The surface this nanobody covers is a strand, one side of a nearby helix and a few loop residues on a BFN domain-containing protein from a Planctomycetota bacterium. Every structure and binding effect described here is a computational prediction, with nothing measured.

Target sequence: MSRTLAHVTKLVQVDGHSHQLLHISEVDGERTLEVMIERNALIAIRSALVGEKNTRPITSDLCTSIIHGLNGTVHETEIHHFDNGTYFAELRLSDSSGKAISIDCRPSDAIAVCLQVNAPIYISETVWDKV

Starting binder: QVQLVESGGGLVQAGGSLRLSCAASGSMAGVVLAGWYRQAPGKQRELVAAIRSDGSTDYADSVKGRFTISRDNAKNTVYLQMNSLKPGDTAVYYCNLLKQEGSEWNVYWGQGTQVTVSS

Structure prediction before any mutation:
């Protein structure tokens, strides 16, 4: 189905609050999603954007290590659904035999993983139509 | 708002050199990471090189020893020196910046410059 390539364009840190903002914008367009995310998710996405090594692996580092340790490959994520204030994403990967696997994810977790491995981020037109 | 404009791409023979420039329309103050990515036709965009505000760098394995990233904050410019070019280096090269602006972390991308390496 119809979808557009997107990338992270802004993180907004809100001191004293648990909820932070993530901006995801079209690569070849002007549309932007604003997604409320938790502070730990903001930290993970920022770390992936900077490419900075933490002293200890955080959860998204562990996820990537597990996938690679099982000889899996991360292919992409797509934010494909928005319902009742919640965005739904799939993290799409393959196992060691090349079998396709789709995992339901929060957008923030899927994005952190994809940024670490430089995998593309997509937003469906269905989601764009609701924002 | 920062605009990025890449230049220095072109056609070069294998074994040759090119220097890419990425001119930022604004101050490099607050830029915590600058990077060069590339995308060959039909492939995913990949990180080529990155340089942090403390001067530390990262390189893709395929370019280590051949490419050098640098930044000149006085000129608001990021460079990629590409030596010993191979046909496999053919791609559109994009620069990006991650800039901390108060409580915001903003990501800026250029439009890209074509590098073509002939055998």
């Amino acid at each position: 189905m119809s979808r557009t390539l997107a990338h992270v364009t802004k993180l907004v840190q809100v001191d004293g609050h648990s909820h932070q903002l993530l901006h995801i914008s079209e690569v070849d367009g002007e549309r932007t999603l604003e997604v409320m995310i938790e502070r730990n998710a903001l930290i993970a996405i920022r770390s992936a954007l900077v490419g900075e090594k933490n002293t200890r692996p955080i959860t998204s580092d562990l996820c990537t290590s597990i996938i690679h340790g099982l000889n899996g490959t991360v292919h992409e994520t797509e934010i494909h659904h928005f319902d009742n204030g919640t965005y739904f994403a799939e993290l799409r990967l393959s196992d060691s035999s090349g079998k396709a696997i789709s995992i339901d994810c929060r957008p923030s977790d899927a994005i952190a993983v994809c940024l670490q491995v430089n995998a593309p981020i997509y937003i469906s037109e269905t989601v764009w139509d609701k924002v | 708002q920062v605009q990025l404009v890449e230049s220095g791409g072109g056609l070069v023979q294998a074994g040759g050199s090119l220097r890419l420039s990425c001119a930022a329309s604004g101050s490099m103050a607050g830029v915590v990471l600058a990077g060069w990515y590339r995308q060959a036709p039909g492939k995913q965009r990949e990180l080529v090189a990155a340089i942090r505000s403390d001067g530390s760098t990262d390189y893709a394995d395929s370019v280590k020893g051949r490419f050098t990233i640098s930044r000149d904050n006085a000129k608001n410019t990021v460079y990629l020196q590409m030596n010993s070019l191979k046909p496999g280096d053919t791609a559109v090269y994009y620069c990006n910046l991650l800039k901390q602006e108060g409580s915001e972390w903003n990501v800026y991308w250029g439009q890209g410059t074509q590098v073509t390496v002939s055998s």

Numbering runs sequentially along each chain and follows no antibody scheme. At the start, the binder's CDR3 lies along the target strand, with Ser103, Trp105 and Val107 making backbone hydrogen bonds to target Gln13, Leu11 and Thr9. Binder Leu33, Arg52 and Leu98 meet the helix around target Val50, while framework residues Gln44 and Trp109 reach target His75 and His7. Each candidate is built on, and compared with, the best design so far, which I call the reference.

The first candidate has leucine in place of Ala29, a CDR1 residue with no lasting target contact. Once it is introduced, the predicted binding is neither tighter nor weaker, so the reference stays. Leucine finds no partner either, which probably explains the indifference.

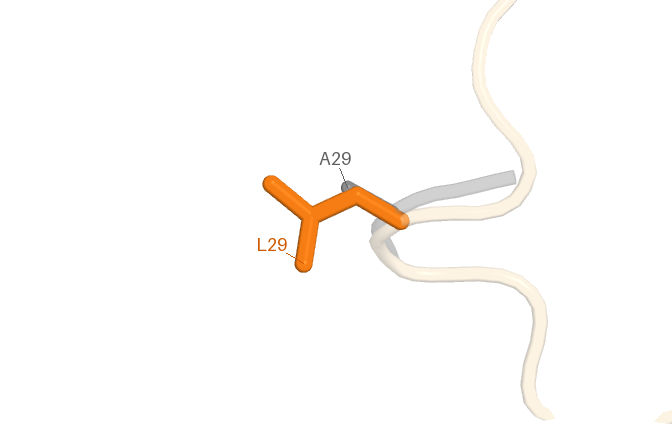
Leucine (orange) in place of Ala29 (gray), with no target residue, otherwise blue in close-ups, near enough to draw. Throughout, dashed lines are the polar contacts of just the one model drawn; the text counts only contacts that most of the models share.

Next is threonine in place of Trp105 in CDR3, where the tryptophan rests against target Arg46. This candidate is predicted to be the stronger binder and becomes the reference. Threonine keeps the backbone bond to target Leu11 and hydrogen-bonds to Arg46, as binder Gln100 now does too, although binder Val107 loses touch with target Leu49. Removing the bulky ring plausibly lets polar groups reach the arginine.

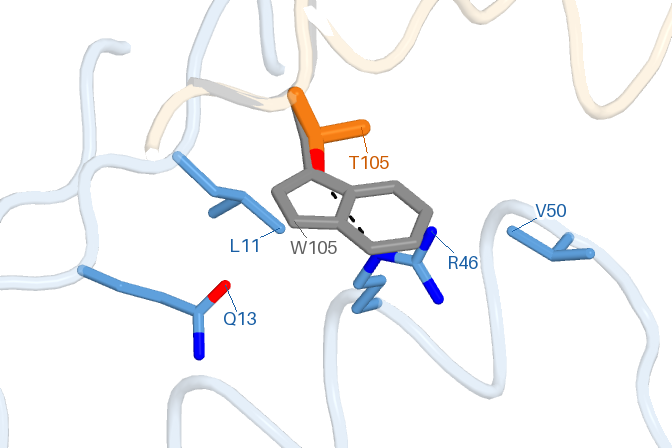
Threonine in place of Trp105, with target Leu11, Gln13, Arg46 and Val50.

Valine in place of Leu98 shortens a CDR3 side chain that touches Leu49 and Val50 on the target helix. The computed call is that binding goes up, and the swap is carried forward. Val98 touches only Val50 here, but binder Val32, Thr105 and Val107 gain contacts with target Val50, Leu11 and Leu49 respectively, while binder Asn106 leaves target Lys10. A smaller hydrophobic residue may let its neighbours settle closer.

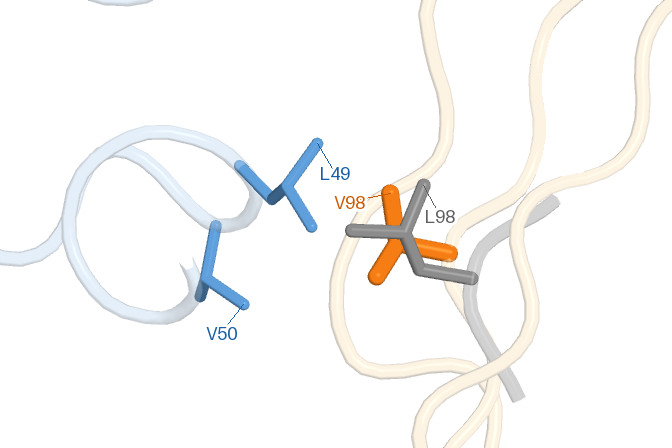
Valine in place of Leu98, with target Leu49 and Val50.

Arginine in place of Ser103 alters a CDR3 residue that leans on target Gln13 and pairs with its backbone. The predicted consequence for complex formation is no real difference, and serine stays. Arginine keeps the backbone bond and adds a salt bridge to target Asp15. That pairing may only just repay the cost of desolvating and ordering a long side chain.

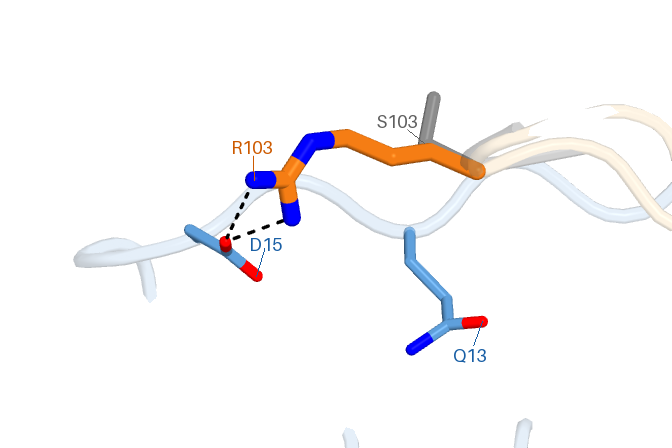
Arginine in place of Ser103, with target Gln13 and Asp15.

Now take histidine in place of Val107, the CDR3 residue nestled against target Val8, Thr9 and Leu49. With this swap the modelled binder becomes far weaker, so it is dropped. Histidine still touches Thr9 and Leu49 and keeps the backbone pairing, but trades packing against Val8 for a hydrogen bond to its backbone. A larger, polar ring seems a poor fit for this mostly hydrophobic spot.

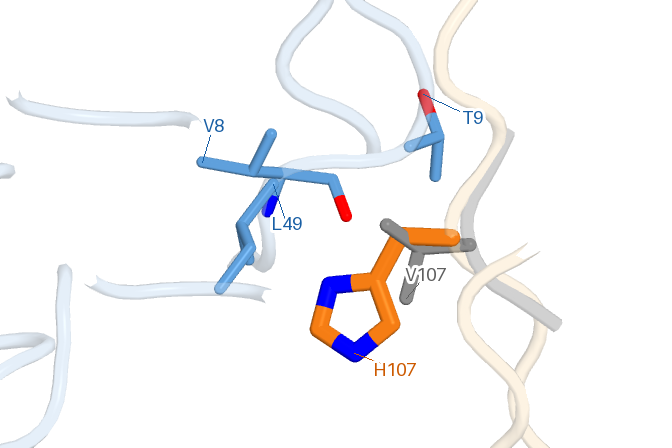
Histidine in place of Val107, with target Val8, Thr9 and Leu49.

Leucine in place of Thr105 replaces a residue that touches target Leu11 and hydrogen-bonds to Arg46. Versus the reference, this is predicted to be an equally good binder, and threonine remains. Leucine keeps the backbone bond and lies against target Leu11, Arg46, Leu49 and Val50, while binder Asn106 regains target Lys10. Added hydrophobic contact apparently offsets the lost hydrogen bond.

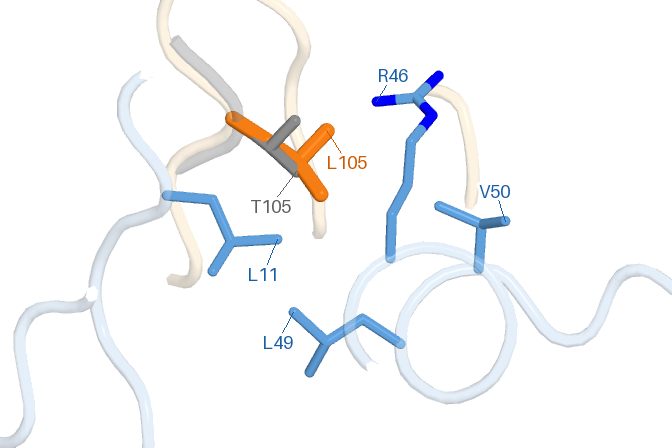
Leucine in place of Thr105, with target Leu11, Arg46, Leu49 and Val50.

In CDR2, asparagine in place of Arg52 changes the residue that hydrogen-bonds to the backbone of target Val50 and Gly51. Predicted binding is sharply down, and the reference stands. The binder adopts a different pose, with Asn52 against target Lys10 and bonded to the backbone of Leu11. Helix ends often expose carbonyls that suit arginine, and asparagine is probably too short to hold that position.

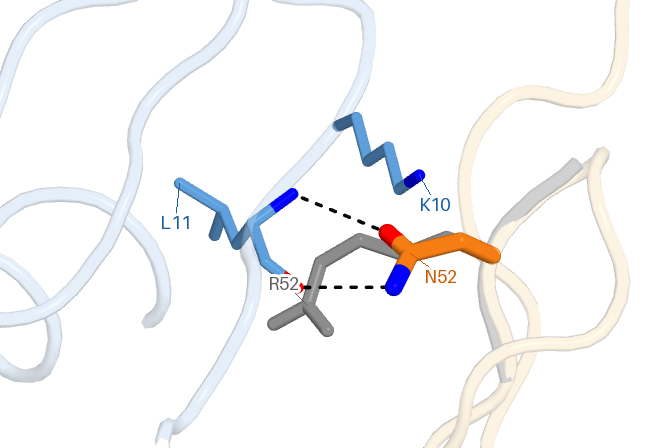
Asparagine in place of Arg52, with target Lys10 and Leu11 and the old binder laid onto the new pose.

Two earlier swaps now come together: arginine in place of Ser103, beside target Gln13, and leucine in place of Thr105, beside target Leu11 and Arg46. Their computed effect on complex formation is about nil, so neither is kept. The salt bridge to target Asp15 and leucine's broader packing both reappear, with no sign that they reinforce each other.

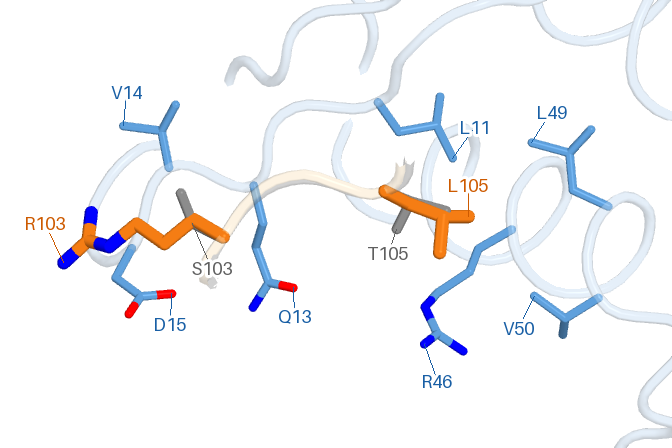
Leucine in place of Thr105 and arginine in place of Ser103, with target residues including Leu11, Gln13, Asp15 and Arg46.

Another pair puts threonine in place of Arg52, which bonds to the helix end, and glutamine in place of Val107, which touches target Val8, Thr9 and Leu49. Once both are in, the binder is predicted to be far weaker, and the candidate is discarded. No reliable pose emerges, so there are no contacts to interpret and the blame cannot be divided.

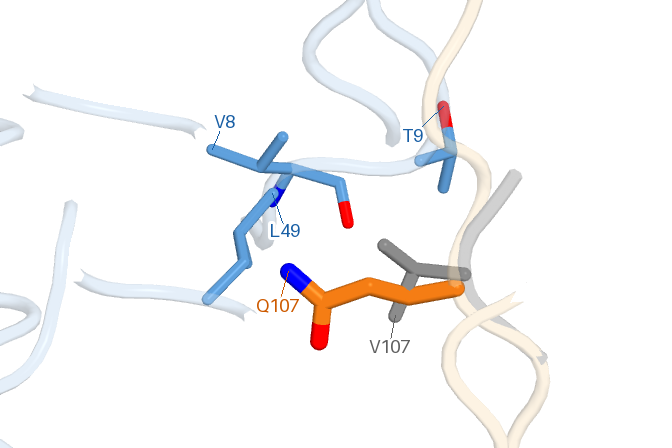
Glutamine in place of Val107, laid onto the earlier design's pose, with target Val8, Thr9 and Leu49.

Isoleucine in place of Glu104 changes a CDR3 residue that lies across target Lys10 and Val12 and forms a salt bridge with the lysine. This candidate is expected to be the weaker binder and is not kept. Isoleucine touches only Lys10, and binder Gln100 and Thr105 both lose their hydrogen bonds to target Arg46. The cost may come from that disturbance as well as from the missing charge.

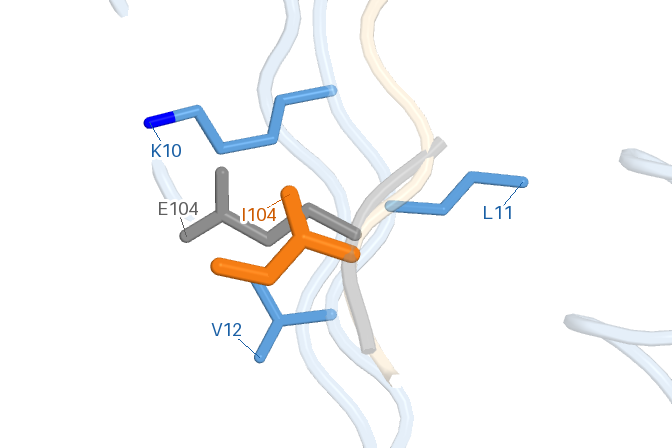
Isoleucine in place of Glu104, with target Lys10, Leu11 and Val12.

Tyrosine in place of Glu104, the partner of target Lys10, comes with isoleucine in place of Leu33, a CDR1 residue touching target Val50. The prediction is flat, leaving the reference unchanged. Ile33 still meets Val50, Tyr104 rests on target Val12, and the bonds to Arg46 survive. Losing the salt bridge thus seems tolerable in some settings, although either swap could be masking the other's effect.

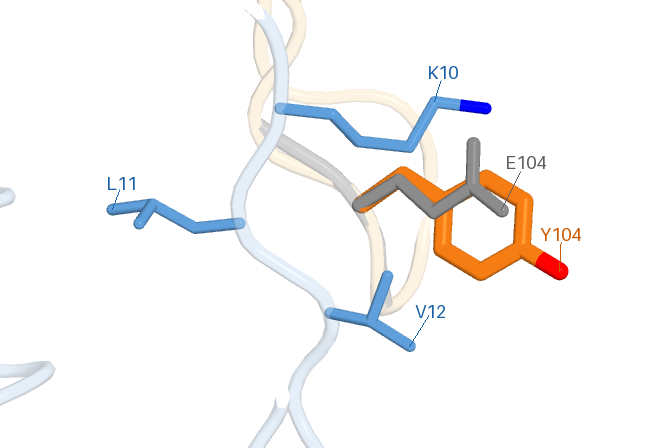
Tyrosine in place of Glu104, with target Lys10, Leu11 and Val12.

Aspartate in place of Thr105 puts a negative charge where threonine touches target Leu11 and bonds to Arg46. In the model this makes no appreciable difference to complex formation, and threonine stays. Aspartate keeps the backbone bond and forms a salt bridge with Arg46, but no longer packs against Leu11. Since threonine, leucine and aspartate fare alike, being smaller than tryptophan may matter more here than any particular chemistry.

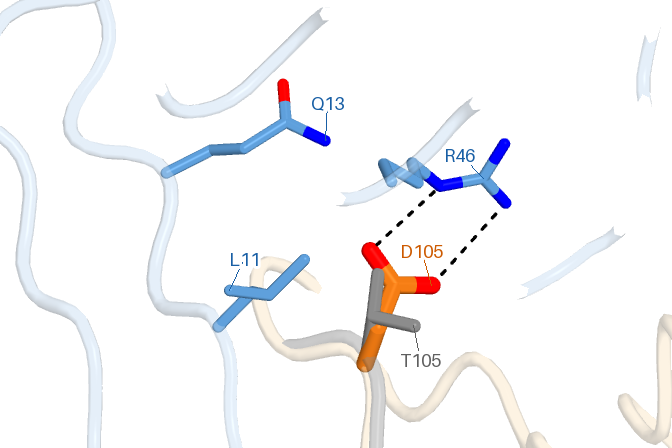
Aspartate in place of Thr105, with target Leu11, Gln13 and Arg46.

Aspartate in place of Ser103 brings the same charge to the residue paired with target Gln13. With it, the binder is computed to be neither tighter nor weaker, so the reference holds. The backbone bond persists, and the new carboxylate sits near the like-charged target Asp15. Solvent may screen the repulsion, which would also fit arginine's lack of effect here.

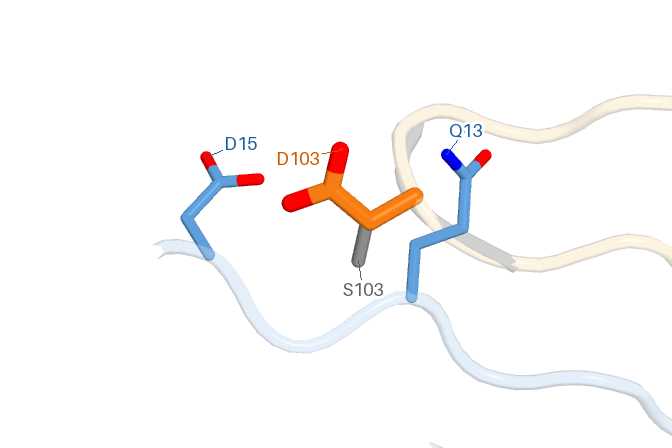
Aspartate in place of Ser103, with target Gln13 and Asp15.

Isoleucine in place of Arg52 and arginine in place of Val107 together alter the bonds to the helix end and the packing against target Val8, Thr9 and Leu49. Versus the reference, this is predicted to be a much weaker binder, and it is set aside. The model cannot place it with confidence. Isoleucine's side chain cannot donate hydrogen bonds and arginine may crowd the valine's spot, but neither explanation is isolated.

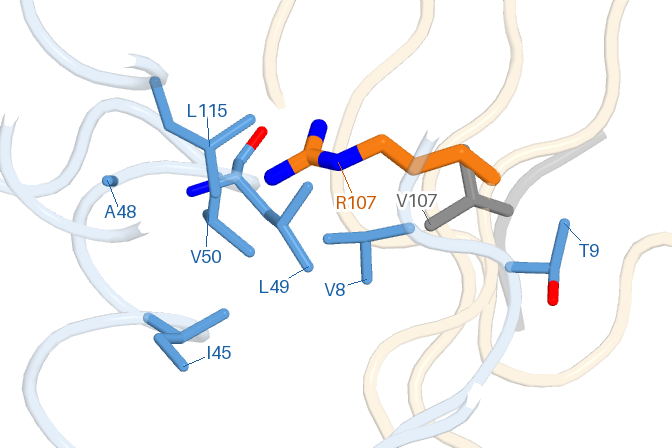
Arginine in place of Val107, laid onto the earlier design's pose, with target residues including Val8, Thr9, Ile45 and Leu49.

Then comes alanine in place of Leu33, which touches target Val50, along with arginine in place of Ser103, which pairs with target Gln13. Computed binding is up, and both swaps enter the reference. Ala33 still touches Val50, Arg103 forms its salt bridge with target Asp15, and binder Arg52 now lies against target Val50 and Gly51. Binder Val32 and Val107 give up contacts with target Val50 and Val8 respectively. Arginine alone changed little, so alanine probably contributes, perhaps by making room for Arg52, but it is untested alone and the gain may need both.

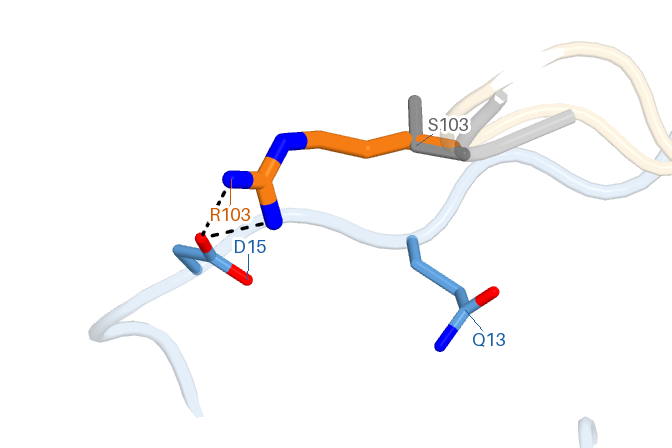
Arginine in place of Ser103, with target Gln13 and Asp15.

Leucine in place of Glu104 returns to the residue spanning target Lys10 and Val12. The predicted consequence is a large loss, so glutamate stays. Leucine touches only Val12, the salt bridge is gone, binder Gln100 and Thr105 lose their hydrogen bonds to target Arg46, and binder Arg52 stops packing against target Gly51. As with isoleucine, the damage appears to spread beyond the swapped residue.

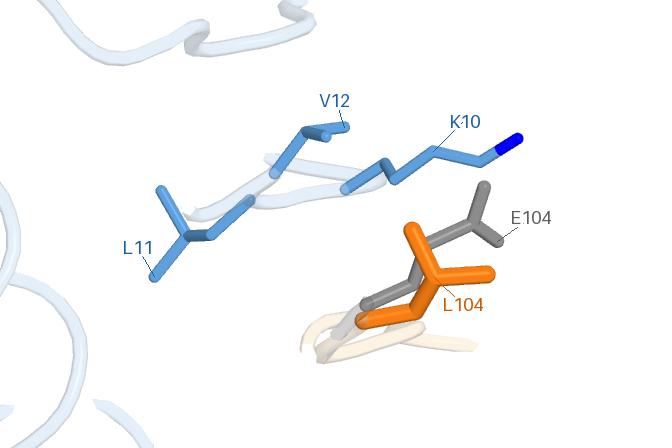
Leucine in place of Glu104, with target Lys10, Leu11 and Val12.

Aspartate in place of Val107 puts a charge where valine now touches target Thr9 and Leu49. After this swap, predicted binding is about as tight as before, and valine is retained. The pose changes, however: Asp107 pairs with the backbone of target Leu11 and forms a salt bridge with Arg46. The tie probably reflects this alternative arrangement and says little about whether the original spot accepts a charge.

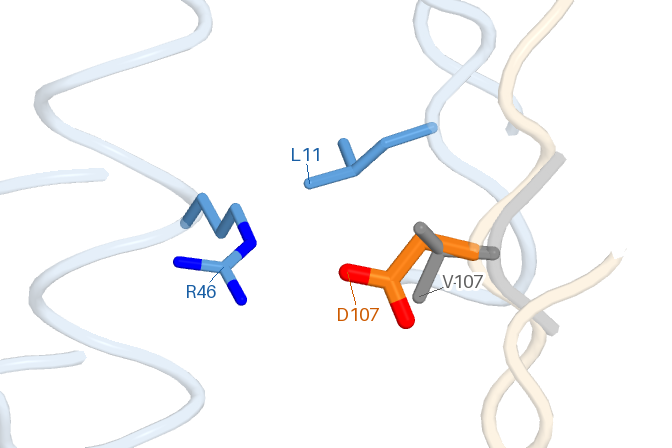
Aspartate in place of Val107, with target Leu11 and Arg46 and the old binder laid onto the new pose.

Proline in place of Glu104 again replaces the contact with target Lys10 and Val12. This candidate is predicted to bind far more weakly than the reference and is rejected. Proline touches Lys10 without a salt bridge, binder Arg103 loses its backbone bond to target Gln13, and binder Thr105 stops packing against target Leu11. Proline's constrained backbone probably distorts the strand pairing on either side.

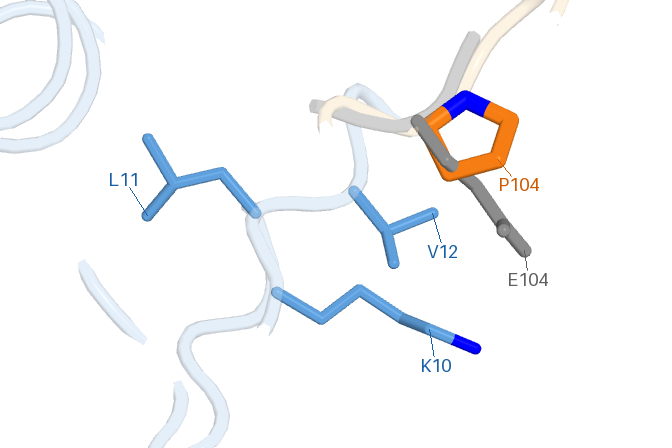
Proline in place of Glu104, with target Lys10, Leu11 and Val12.

The best design overall has alanine in place of Leu33, valine in place of Leu98, arginine in place of Ser103 and threonine in place of Trp105. It is predicted to bind far better than the start, and its interface is modelled with confidence.

Final binder: QVQLVESGGGLVQAGGSLRLSCAASGSMAGVVAAGWYRQAPGKQRELVAAIRSDGSTDYADSVKGRFTISRDNAKNTVYLQMNSLKPGDTAVYYCNLVKQEGRETNVYWGQGTQVTVSS

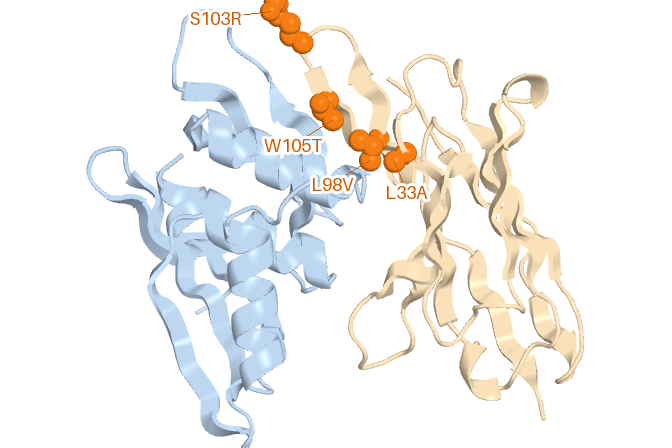
The whole final complex, with the target pale blue, the binder pale orange and side chains that differ from the start as orange spheres.

For this target, the predictions favor a CDR3 whose backbone at positions 103, 105 and 107 pairs with target Gln13, Leu11 and Thr9. Along that stretch, binder position 103 accepts serine, arginine or aspartate, and 105 does best with something smaller than tryptophan facing target Arg46. Glutamate is the safest choice at 104, opposite target Lys10, and compact valine at 107 supports the original pose.

At the helix, they favor binder Arg52 reaching the backbone of target Gly51, with small hydrophobic residues against target Leu49 and Val50: valine at 98 and, at least alongside Arg103, alanine at 33. Framework Gln44 and Trp109 keep their contacts, though their importance is untested. The predictions argue against replacing Arg52, putting a larger polar residue at 107, or using isoleucine, leucine or proline at 104. They also suggest that a new salt bridge is no guarantee of a gain, so check what each swap does to its neighbours' contacts.